# A nanobody at the surface of a plant FANCL domain

The surface this nanobody covers is part loop and part helix. The loops present cysteine, tyrosines, prolines and aliphatic side chains, while the neighbouring helix contributes isoleucine, aspartate, tryptophan and serine. The target is a FANCL C-terminal domain-containing protein from rosids, and the sequence shown may be just one domain of it.

Target sequence: MPPDVEKNDQQVECGICYAQSLPIDDELRDNSGTGTDYTCDNTSCNKAFHSICLVDWLRSITTTRQSFDVLFGSCPYCSEPVAVKINSVKR

Starting nanobody: QVQLQESGGGLVQPGGSLRLSCTASESLSHFFPIGWYRQISGKERELVARIFIRYGYIDYSDSVKGRFTITRDNTKNTVYLQMNSLKRGDTAVYYCNAALRIGDRPERIWGQGTQVTVSS

Backbone model:
């Protein structure tokens, strides 16, 4: 971990893939080079994810529900509700 | 206990090639991302390449893009890193790494590492 990080909310690792930023890659489209963009709403958990990683996690779970382009499920760390858009995920 | 077993490291001249293998003790379908990190002496581990198993997304670090290729063989529970056009700066210990569900949580596991040395 770099010793001199920016204040407070920088260089947070995704709770699923354990990377701070996704690589720069045209196949990732809007996700190219992005940091974590989803935070669990439970203030006691506050775990961060890339939306693409959270979609992948939720699709491994049989109780996950989908409505339009949104997956609904449970945070992998605290089990509270999460909802994530799947539009940017590679088809 | 899930394990990752690496092989294929060694000594190679600049411009040469090596193929690393990482064999998992479980089906690859159990992993979220699986891939390769490396640790250059005196530096922190850095991502080299990984596969997001469900969707097949593959990401490479900028320093290896175009030279390294990550692939998988689901029947052998194995992920490969084909390293071409090797440079002295690629000298490092290469680690297989994966995230998977253990109990109700994502967990990260590491292989033992395999040394790659690029030297003339």
């Amino acid at each position: 971990m770099p010793p001199d990080v920016e204040k407070n909310d920088q260089q947070v690792e995704c709770g699923i893939c354990y990377a701070q930023s996704l690589p720069i890659d045209d196949e990732l489209r809007d996700n190219s080079g992005t940091g974590t963009d989803y935070t669990c709403d439970n203030t006691s958990c506050n775990k961060a994810f890339h939306s693409i990683c959270l979609v992948d996690w939720l699709r491994s779970i049989t109780t996950t529900r989908q409505s339009f382009d949104v997956l609904f499920g449970s945070c992998p760390y605290c089990s509270e509700p999460v909802a994530v858009k799947i539009n940017s995920v590679k088809r | 206990q899930v394990q990752l077993q690496e092989s294929g490291g060694g000594l190679v001249q600049p411009g040469g090639s090596l193929r690393l293998s990482c064999t998992a003790s479980e089906s690859l379908s159990h992993f979220f991302p699986i891939g390769w990190y490396r640790q250059i002496s005196g530096k922190e581990r850095e991502l080299v390449a990984r596969i997001f198993i469900r969707y097949g997304y593959i990401d490479y670090s900028d320093s290896v893009k175009g030279r390294f290729t990550i692939t998988r063989d689901n029947t052998k529970n194995t992920v490969y890193l084909q390293m071409n056009s090797l440079k002295r700066g690629d000298t490092a210990v290469y680690y297989c790494n994966a995230a998977l569900r253990i109990g109700d949580r994502p967990e990260r596991i590491w292989g033992q590492g395999t040394q790659v040395t690029v030297s003339s």

Nothing here is measured experimentally: all structures and binding effects are computed predictions. Residues are numbered sequentially along each chain, not by an antibody scheme. Each round mutates the baseline, meaning the best design so far, and is compared with it. The binder's recognition loops are called CDR1, CDR2 and CDR3.

## CDR1 and CDR3 around the target's tryptophan

Binder Asp104, in CDR3, only grazes target Trp57 and Pro76. Does D104K weaken or strengthen the predicted association?

It does neither, and the baseline stays. Lysine brushes the same residues just as lightly, so the position probably lies too far toward the rim for a charge reversal to matter.

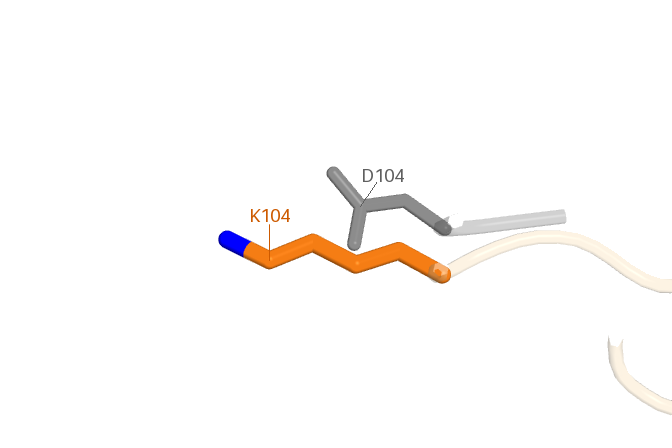
D104K has no target residue near enough to draw; close-ups show the old side chain in gray, the new one in orange and target residues in blue. Throughout, dashed lines are the polar contacts of just the one model drawn; the description keeps to bonds found in a majority of the models.

Binder Phe32, in CDR1, rests against target Ile16, Asp56 and Trp57. Does F32S leave affinity intact?

No, predicted affinity drops sharply, and phenylalanine stays. The variant cannot be placed reliably on the target, so its contacts are unknown. A small, polar serine probably cannot replace a ring that spans the target's loop and helix.

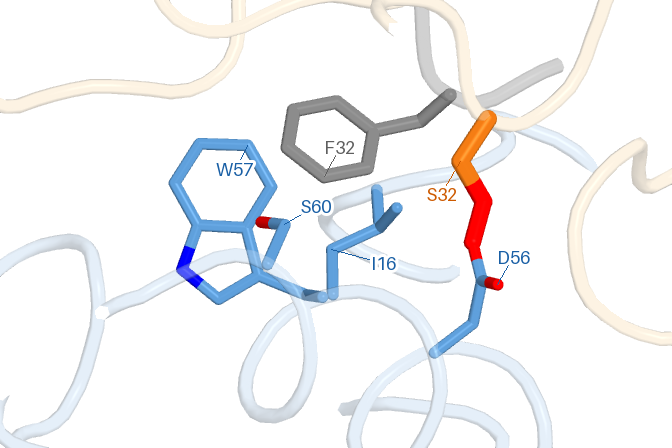
F32S is shown with target Ile16, Asp56, Trp57 and Ser60.

Binder Arg101, in CDR3, lies against target Trp57 and Ile61 and hydrogen-bonds to Ser60. Would R101P be a step backward?

Yes, modelled binding becomes far worse, and the mutation is dropped. No dependable arrangement of the complex emerges. Proline lacks arginine's reach and hydrogen-bond donors, and it may also distort the loop.

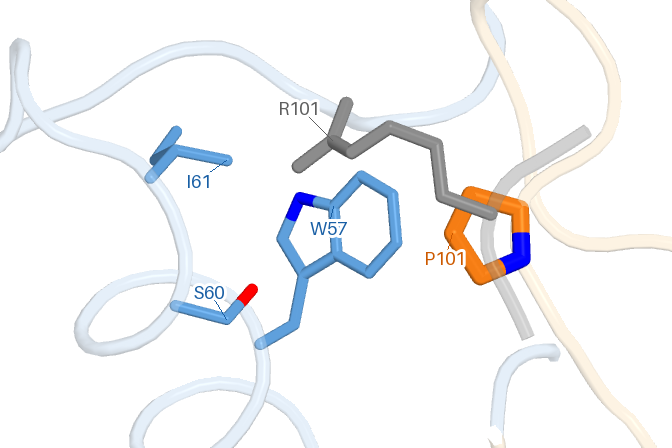
R101P is shown with target Trp57, Ser60 and Ile61.

R101V puts a branched hydrocarbon in place of the same arginine, beside target Trp57, Ser60 and Ile61. Does it weaken or strengthen the association?

It greatly weakens the predicted association, so arginine remains. The binding geometry is again uncertain. Since valine also fails, proline's backbone constraint is unlikely to be the whole explanation: the site seems to need length, a polar tip or both.

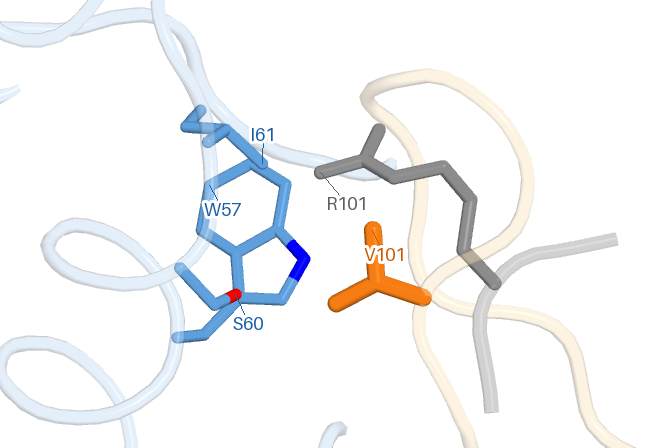
R101V is shown with target Trp57, Ser60 and Ile61.

## Around the target's Asp56 and Cys17

Binder Arg54, in CDR2, leans on target Asp56, forms a salt bridge with it and hydrogen-bonds to its backbone. Does R54Q leave affinity intact?

No, computed affinity falls, and the baseline is unchanged. There is no trustworthy structure to inspect. Glutamine can still donate hydrogen bonds but has no charge, which suggests that the salt bridge matters.

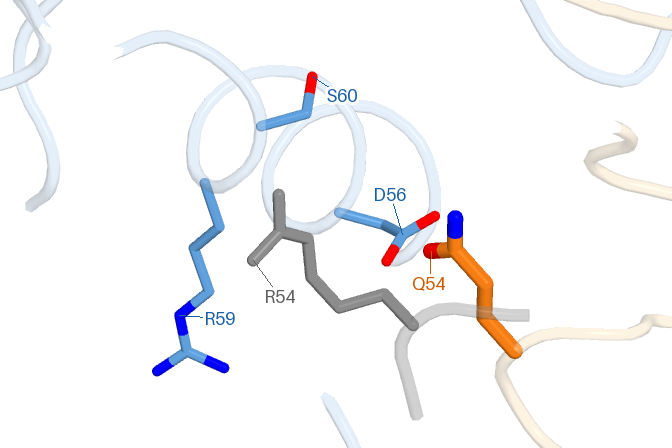
R54Q is shown with target Asp56, Arg59 and Ser60.

Binder Pro33, in CDR1, sits against target Cys17. Would P33D be a step backward?

No, the prediction is more like standing still, and proline is retained. Aspartate hardly reaches Cys17. Binder Phe32 and Pro106 lose their packing against target Ile16, as does binder Ala99 against target Tyr18, and binder Arg54 nears the like-charged target Arg59. In exchange, binder Arg50 hydrogen-bonds to the Cys17 backbone and binder Tyr57 meets target Pro23. These shifts may roughly cancel.

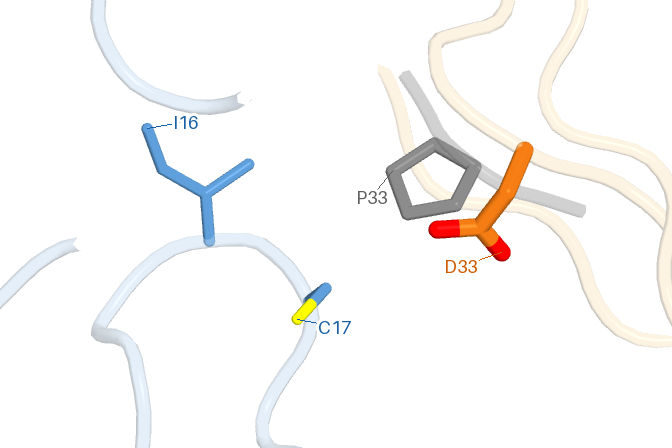
P33D is shown with target Ile16 and Cys17.

R54D reverses the charge of the binder arginine that pairs with target Asp56. Does it weaken or strengthen the association?

It severely weakens the modelled association and is discarded. Although the variant has no reliable placement, repulsion between the aspartates is a plausible cause. That would fit the smaller penalty for neutral glutamine.

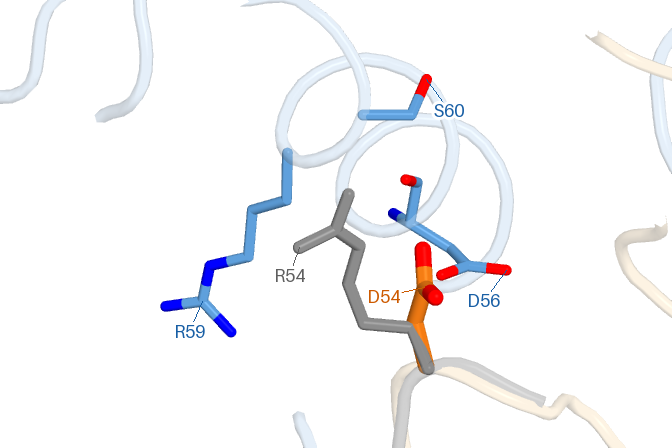
R54D is laid onto the earlier design's pose, beside target Asp56, Arg59 and Ser60.

## The target's loops and the adjoining helix

Binder Phe32 contacts target Ile16, Asp56 and Trp57; binder Phe52, in CDR2, contacts target Cys17; and binder Glu107, in CDR3, skims target Tyr18. Do F32Y, F52L and E107N together leave affinity intact?

No, predicted affinity drops steeply, and none is kept. The complex is too uncertain to reveal new contacts. An added hydroxyl at 32, a lost ring at 52 or a lost charge at 107 could each contribute, and this round cannot separate them.

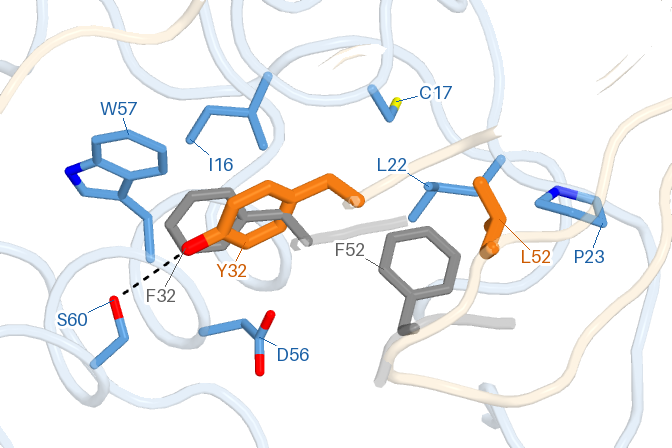
F32Y and F52L are shown with target residues including Ile16, Cys17, Pro23 and Trp57.

F52W enlarges the binder ring that rests on target Cys17. Would it be a step backward?

No, it is a predicted step forward, and F52W joins the baseline. Tryptophan keeps the Cys17 contact and extends to target Ala19 and Pro23, while binder Ala99 also reaches Cys17. Broader coverage of this nonpolar patch apparently outweighs the losses: binder Arg54 no longer packs against target Asp56, though their salt bridge survives, and binder Arg108 loses its hydrogen bond to the target's Tyr18 backbone.

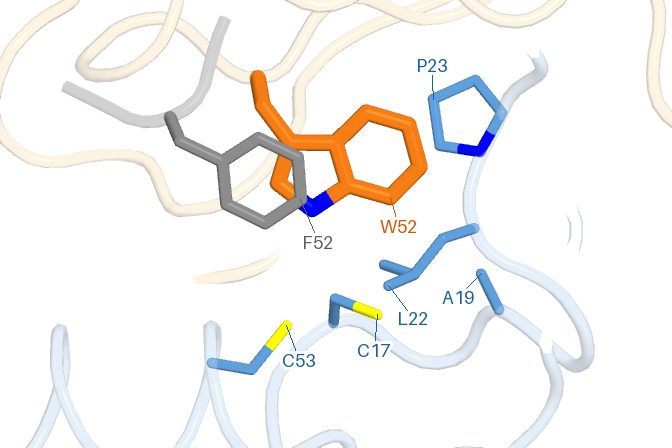
F52W is shown with target Cys17, Ala19, Leu22, Pro23 and Cys53.

Binder Pro106, in CDR3, nestles among target Gly15, Ile16, Trp57, Pro76 and Tyr77, and its backbone hydrogen-bonds to target Tyr18. Does P106Q weaken or strengthen the association?

It weakens the computed association, so proline stays. Glutamine still contacts Ile16 and Tyr77, and it hydrogen-bonds to Trp57 and the Ile16 backbone, with a further bond between its own backbone and that of Pro76. However, the packing against Gly15, Trp57 and Pro76 is gone, as is the Tyr18 bond. New polar bonds, which must compete with water, probably cannot repay the loss of a snug, rigid ring.

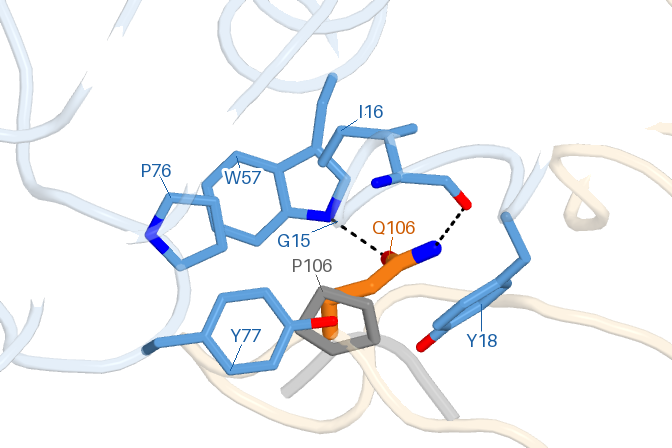
P106Q is shown with target Gly15, Ile16, Tyr18, Trp57, Pro76 and Tyr77.

Binder Phe32 lies on target Ile16, Asp56 and Trp57, binder Arg54 pairs with that aspartate, and binder Asp104 grazes target Trp57 and Pro76. Does combining F32W, R54N and D104S leave affinity intact?

No, predicted affinity drops, and the set is rejected. Trp32 packs against target Cys53 in place of the old partners, Asn54 scarcely reaches Asp56, and Ser104 remains peripheral. Binder Arg101 trades its contacts with target Trp57 and Ser60 for a salt bridge to Asp56. The changes at 32 and 54 are the likelier causes, but neither is isolated.

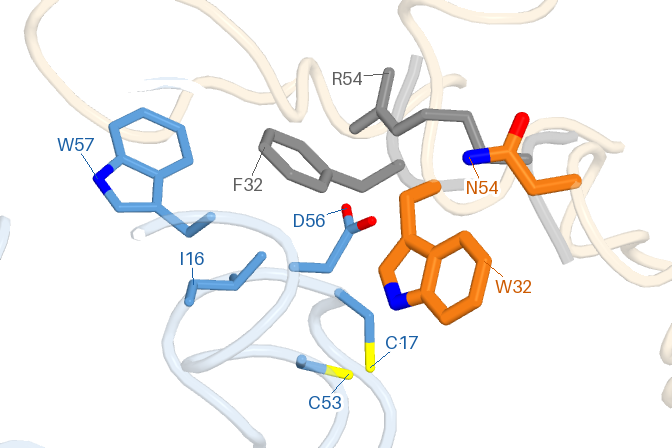
F32W and R54N are shown with target Ile16, Cys17, Cys53, Asp56 and Trp57.

## CDR2 beside the target's Ala19 and Pro23

Binder Arg50, in CDR2, rests against target Ala19. Would R50D be a step backward?

Yes, predicted binding worsens greatly, and arginine is kept. Aspartate makes no consistent target contact, although binder Arg108 gains a salt bridge to target Glu13. The lost alanine contact hardly explains so large a penalty; altered charge or poorer support for nearby binder residues may contribute.

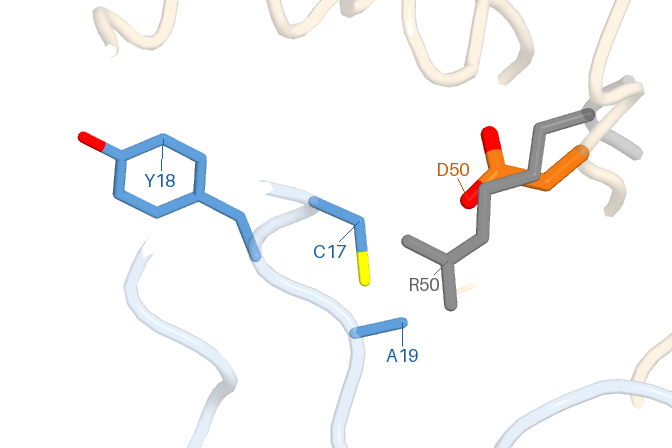
R50D is shown with target Cys17, Tyr18 and Ala19.

Binder Ile58, in CDR2, makes only glancing contact with target Pro23. Does I58W weaken or strengthen the association?

It strengthens the predicted association, and I58W is carried forward with F52W. The new ring still only skims Pro23, but other contacts shift. Binder Phe32, Trp52 and Tyr55 gain packing against target Cys17, Leu22 and Cys53, respectively, while binder Tyr57 leaves target Asp25 and Leu28. The benefit therefore seems indirect, perhaps arising from how CDR2 settles on the surface.

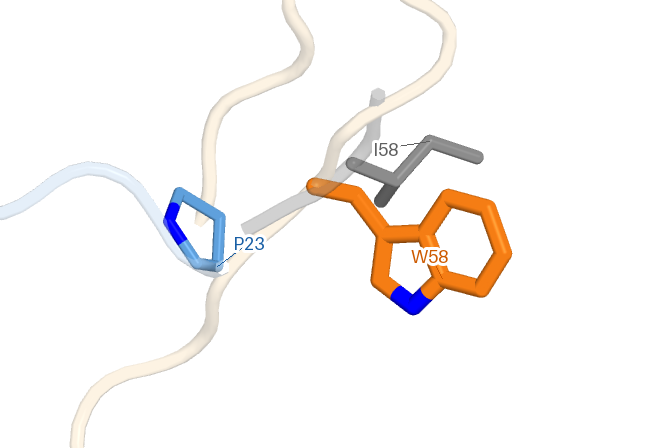
I58W is shown with target Pro23.

## CDR3 along the target's helix

R101K keeps the positive charge of the binder arginine that contacts target Trp57 and Ile61 and hydrogen-bonds to Ser60. Does it leave affinity intact?

No, modelled affinity drops, and the baseline stands. Lysine holds on to Trp57 but loses Ile61 and Ser60, and binder Trp52 and Tyr55 slip off target Leu22 and Cys53. The penalty is milder than those seen earlier for proline and valine. A long, positive side chain seems to do part of the job, with arginine's flat, hydrogen-bonding tip doing the rest.

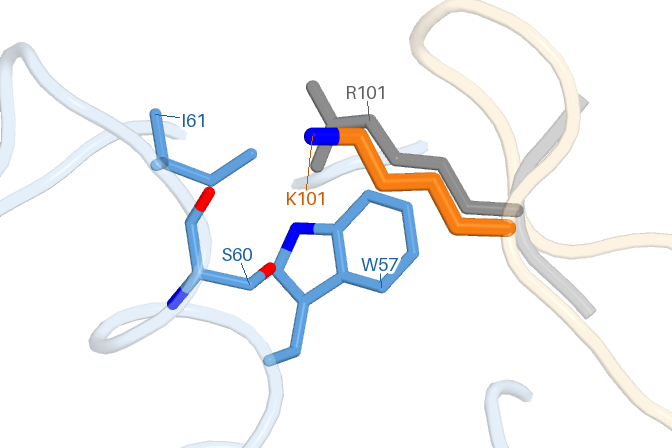
R101K is shown with target Trp57, Ser60 and Ile61.

D104N removes the charge from the binder aspartate at the fringe of target Trp57 and Pro76. Would it be a step backward?

No, predicted binding stays about level, and the mutation is not adopted. Asparagine remains marginal, and a new hydrogen bond from binder Arg105 to the target's Tyr77 backbone brings no evident gain. As with lysine, charge here appears to matter little.

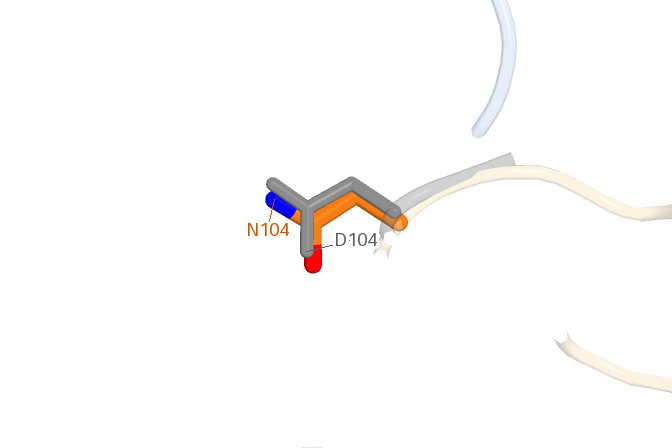
D104N is shown with no target residue close enough to draw.

## CDR1 and CDR2 across the loop and helix

P33N places an amide where the binder's proline sits against target Cys17. Does it weaken or strengthen the association?

It weakens the predicted association, leaving the baseline as it is. Asparagine hydrogen-bonds to the Cys17 backbone, and binder Arg108 gains polar contacts with target Glu13 and Tyr18. Yet binder Phe32 loses target Cys17 and Asp56, and binder Arg50 loses target Ala19. Since aspartate is tolerated in an earlier baseline, this particular rearrangement is a likelier cause than a strict need for proline.

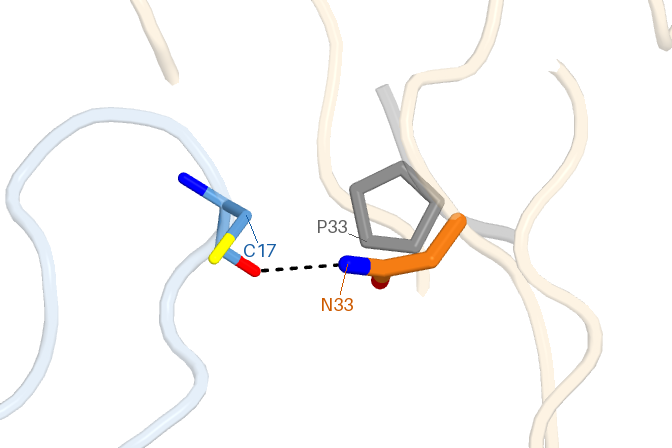
P33N is shown with target Cys17.

Binder Pro33 touches target Cys17, binder Arg54 pairs with target Asp56, and binder Tyr57, in CDR2, now lies on target Pro23 and Ile24. Do P33N, R54K and Y57W together leave affinity intact?

Predicted affinity actually increases, and all three enter the baseline. The binder's new Trp57 covers target Leu22, Pro23, Ile24 and Ile52. Lys54 keeps the salt bridge and packs against Asp56, while Asn33 again bonds to the Cys17 backbone. Binder Arg108 regains its bond to the target's Tyr18 backbone, though binder Phe32 and Tyr55 lose some packing.

Wider hydrophobic coverage at position 57 is a plausible source of the gain, but neither Y57W nor R54K is tested alone. P33N, unfavorable by itself, may be either helped or merely outweighed by its companions.

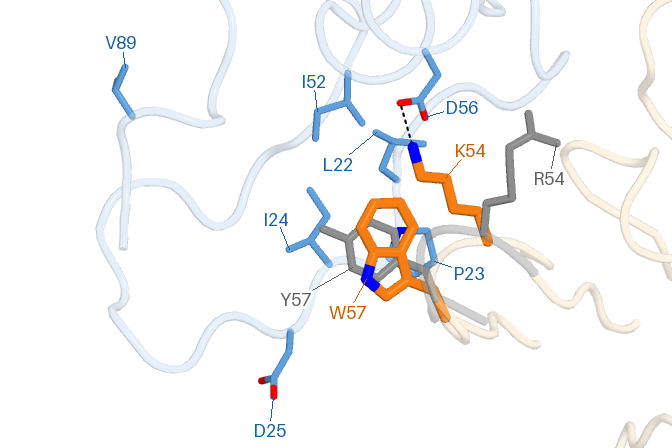
Y57W and R54K are shown with target residues including Leu22, Pro23, Ile24, Ile52 and Asp56.

## The interface as a whole

The best design carries P33N, F52W, R54K, Y57W and I58W. It is predicted to bind far better than the starting nanobody, and its interface is modelled with confidence.

Final nanobody: QVQLQESGGGLVQPGGSLRLSCTASESLSHFFNIGWYRQISGKERELVARIWIKYGWWDYSDSVKGRFTITRDNTKNTVYLQMNSLKRGDTAVYYCNAALRIGDRPERIWGQGTQVTVSS

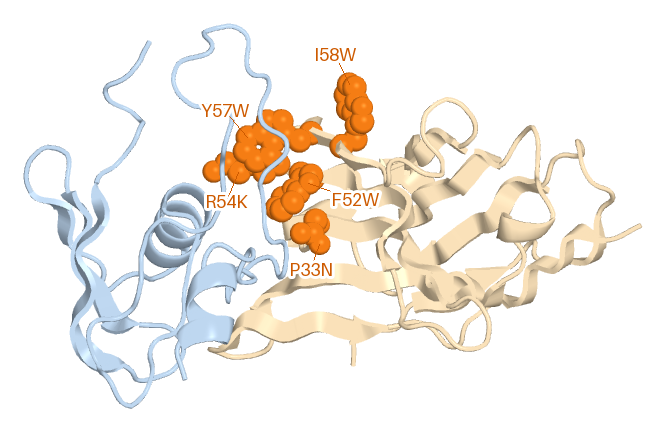
The whole final complex shows the target in pale blue and the binder in pale orange, with side chains that differ from the start as orange spheres.

Around the target's Trp57, the predictions favor a specific set of binder side chains: phenylalanine at 32, arginine at 101 reaching to target Ser60, and proline at 106 tucked between the target's loops. Serine at 32, shorter residues at 101 (even lysine) and glutamine at 106 all reduce predicted binding.

Along the largely nonpolar target loop from Cys17 to Ile24, they favor large aromatic residues in CDR2. Tryptophan helps at binder position 52, helps at 58 by a seemingly indirect route, and belongs to a favorable combination at 57. They also favor arginine at binder position 50 and a positive side chain at 54 facing target Asp56, with aspartate strongly disfavored at both.

Binder position 104 tolerates changes of charge, while results at 33 depend on the substitution and its context. Overall, the predictions favor extending nonpolar coverage while preserving the salt bridge to target Asp56, and they argue against giving up close packing simply to add hydrogen bonds.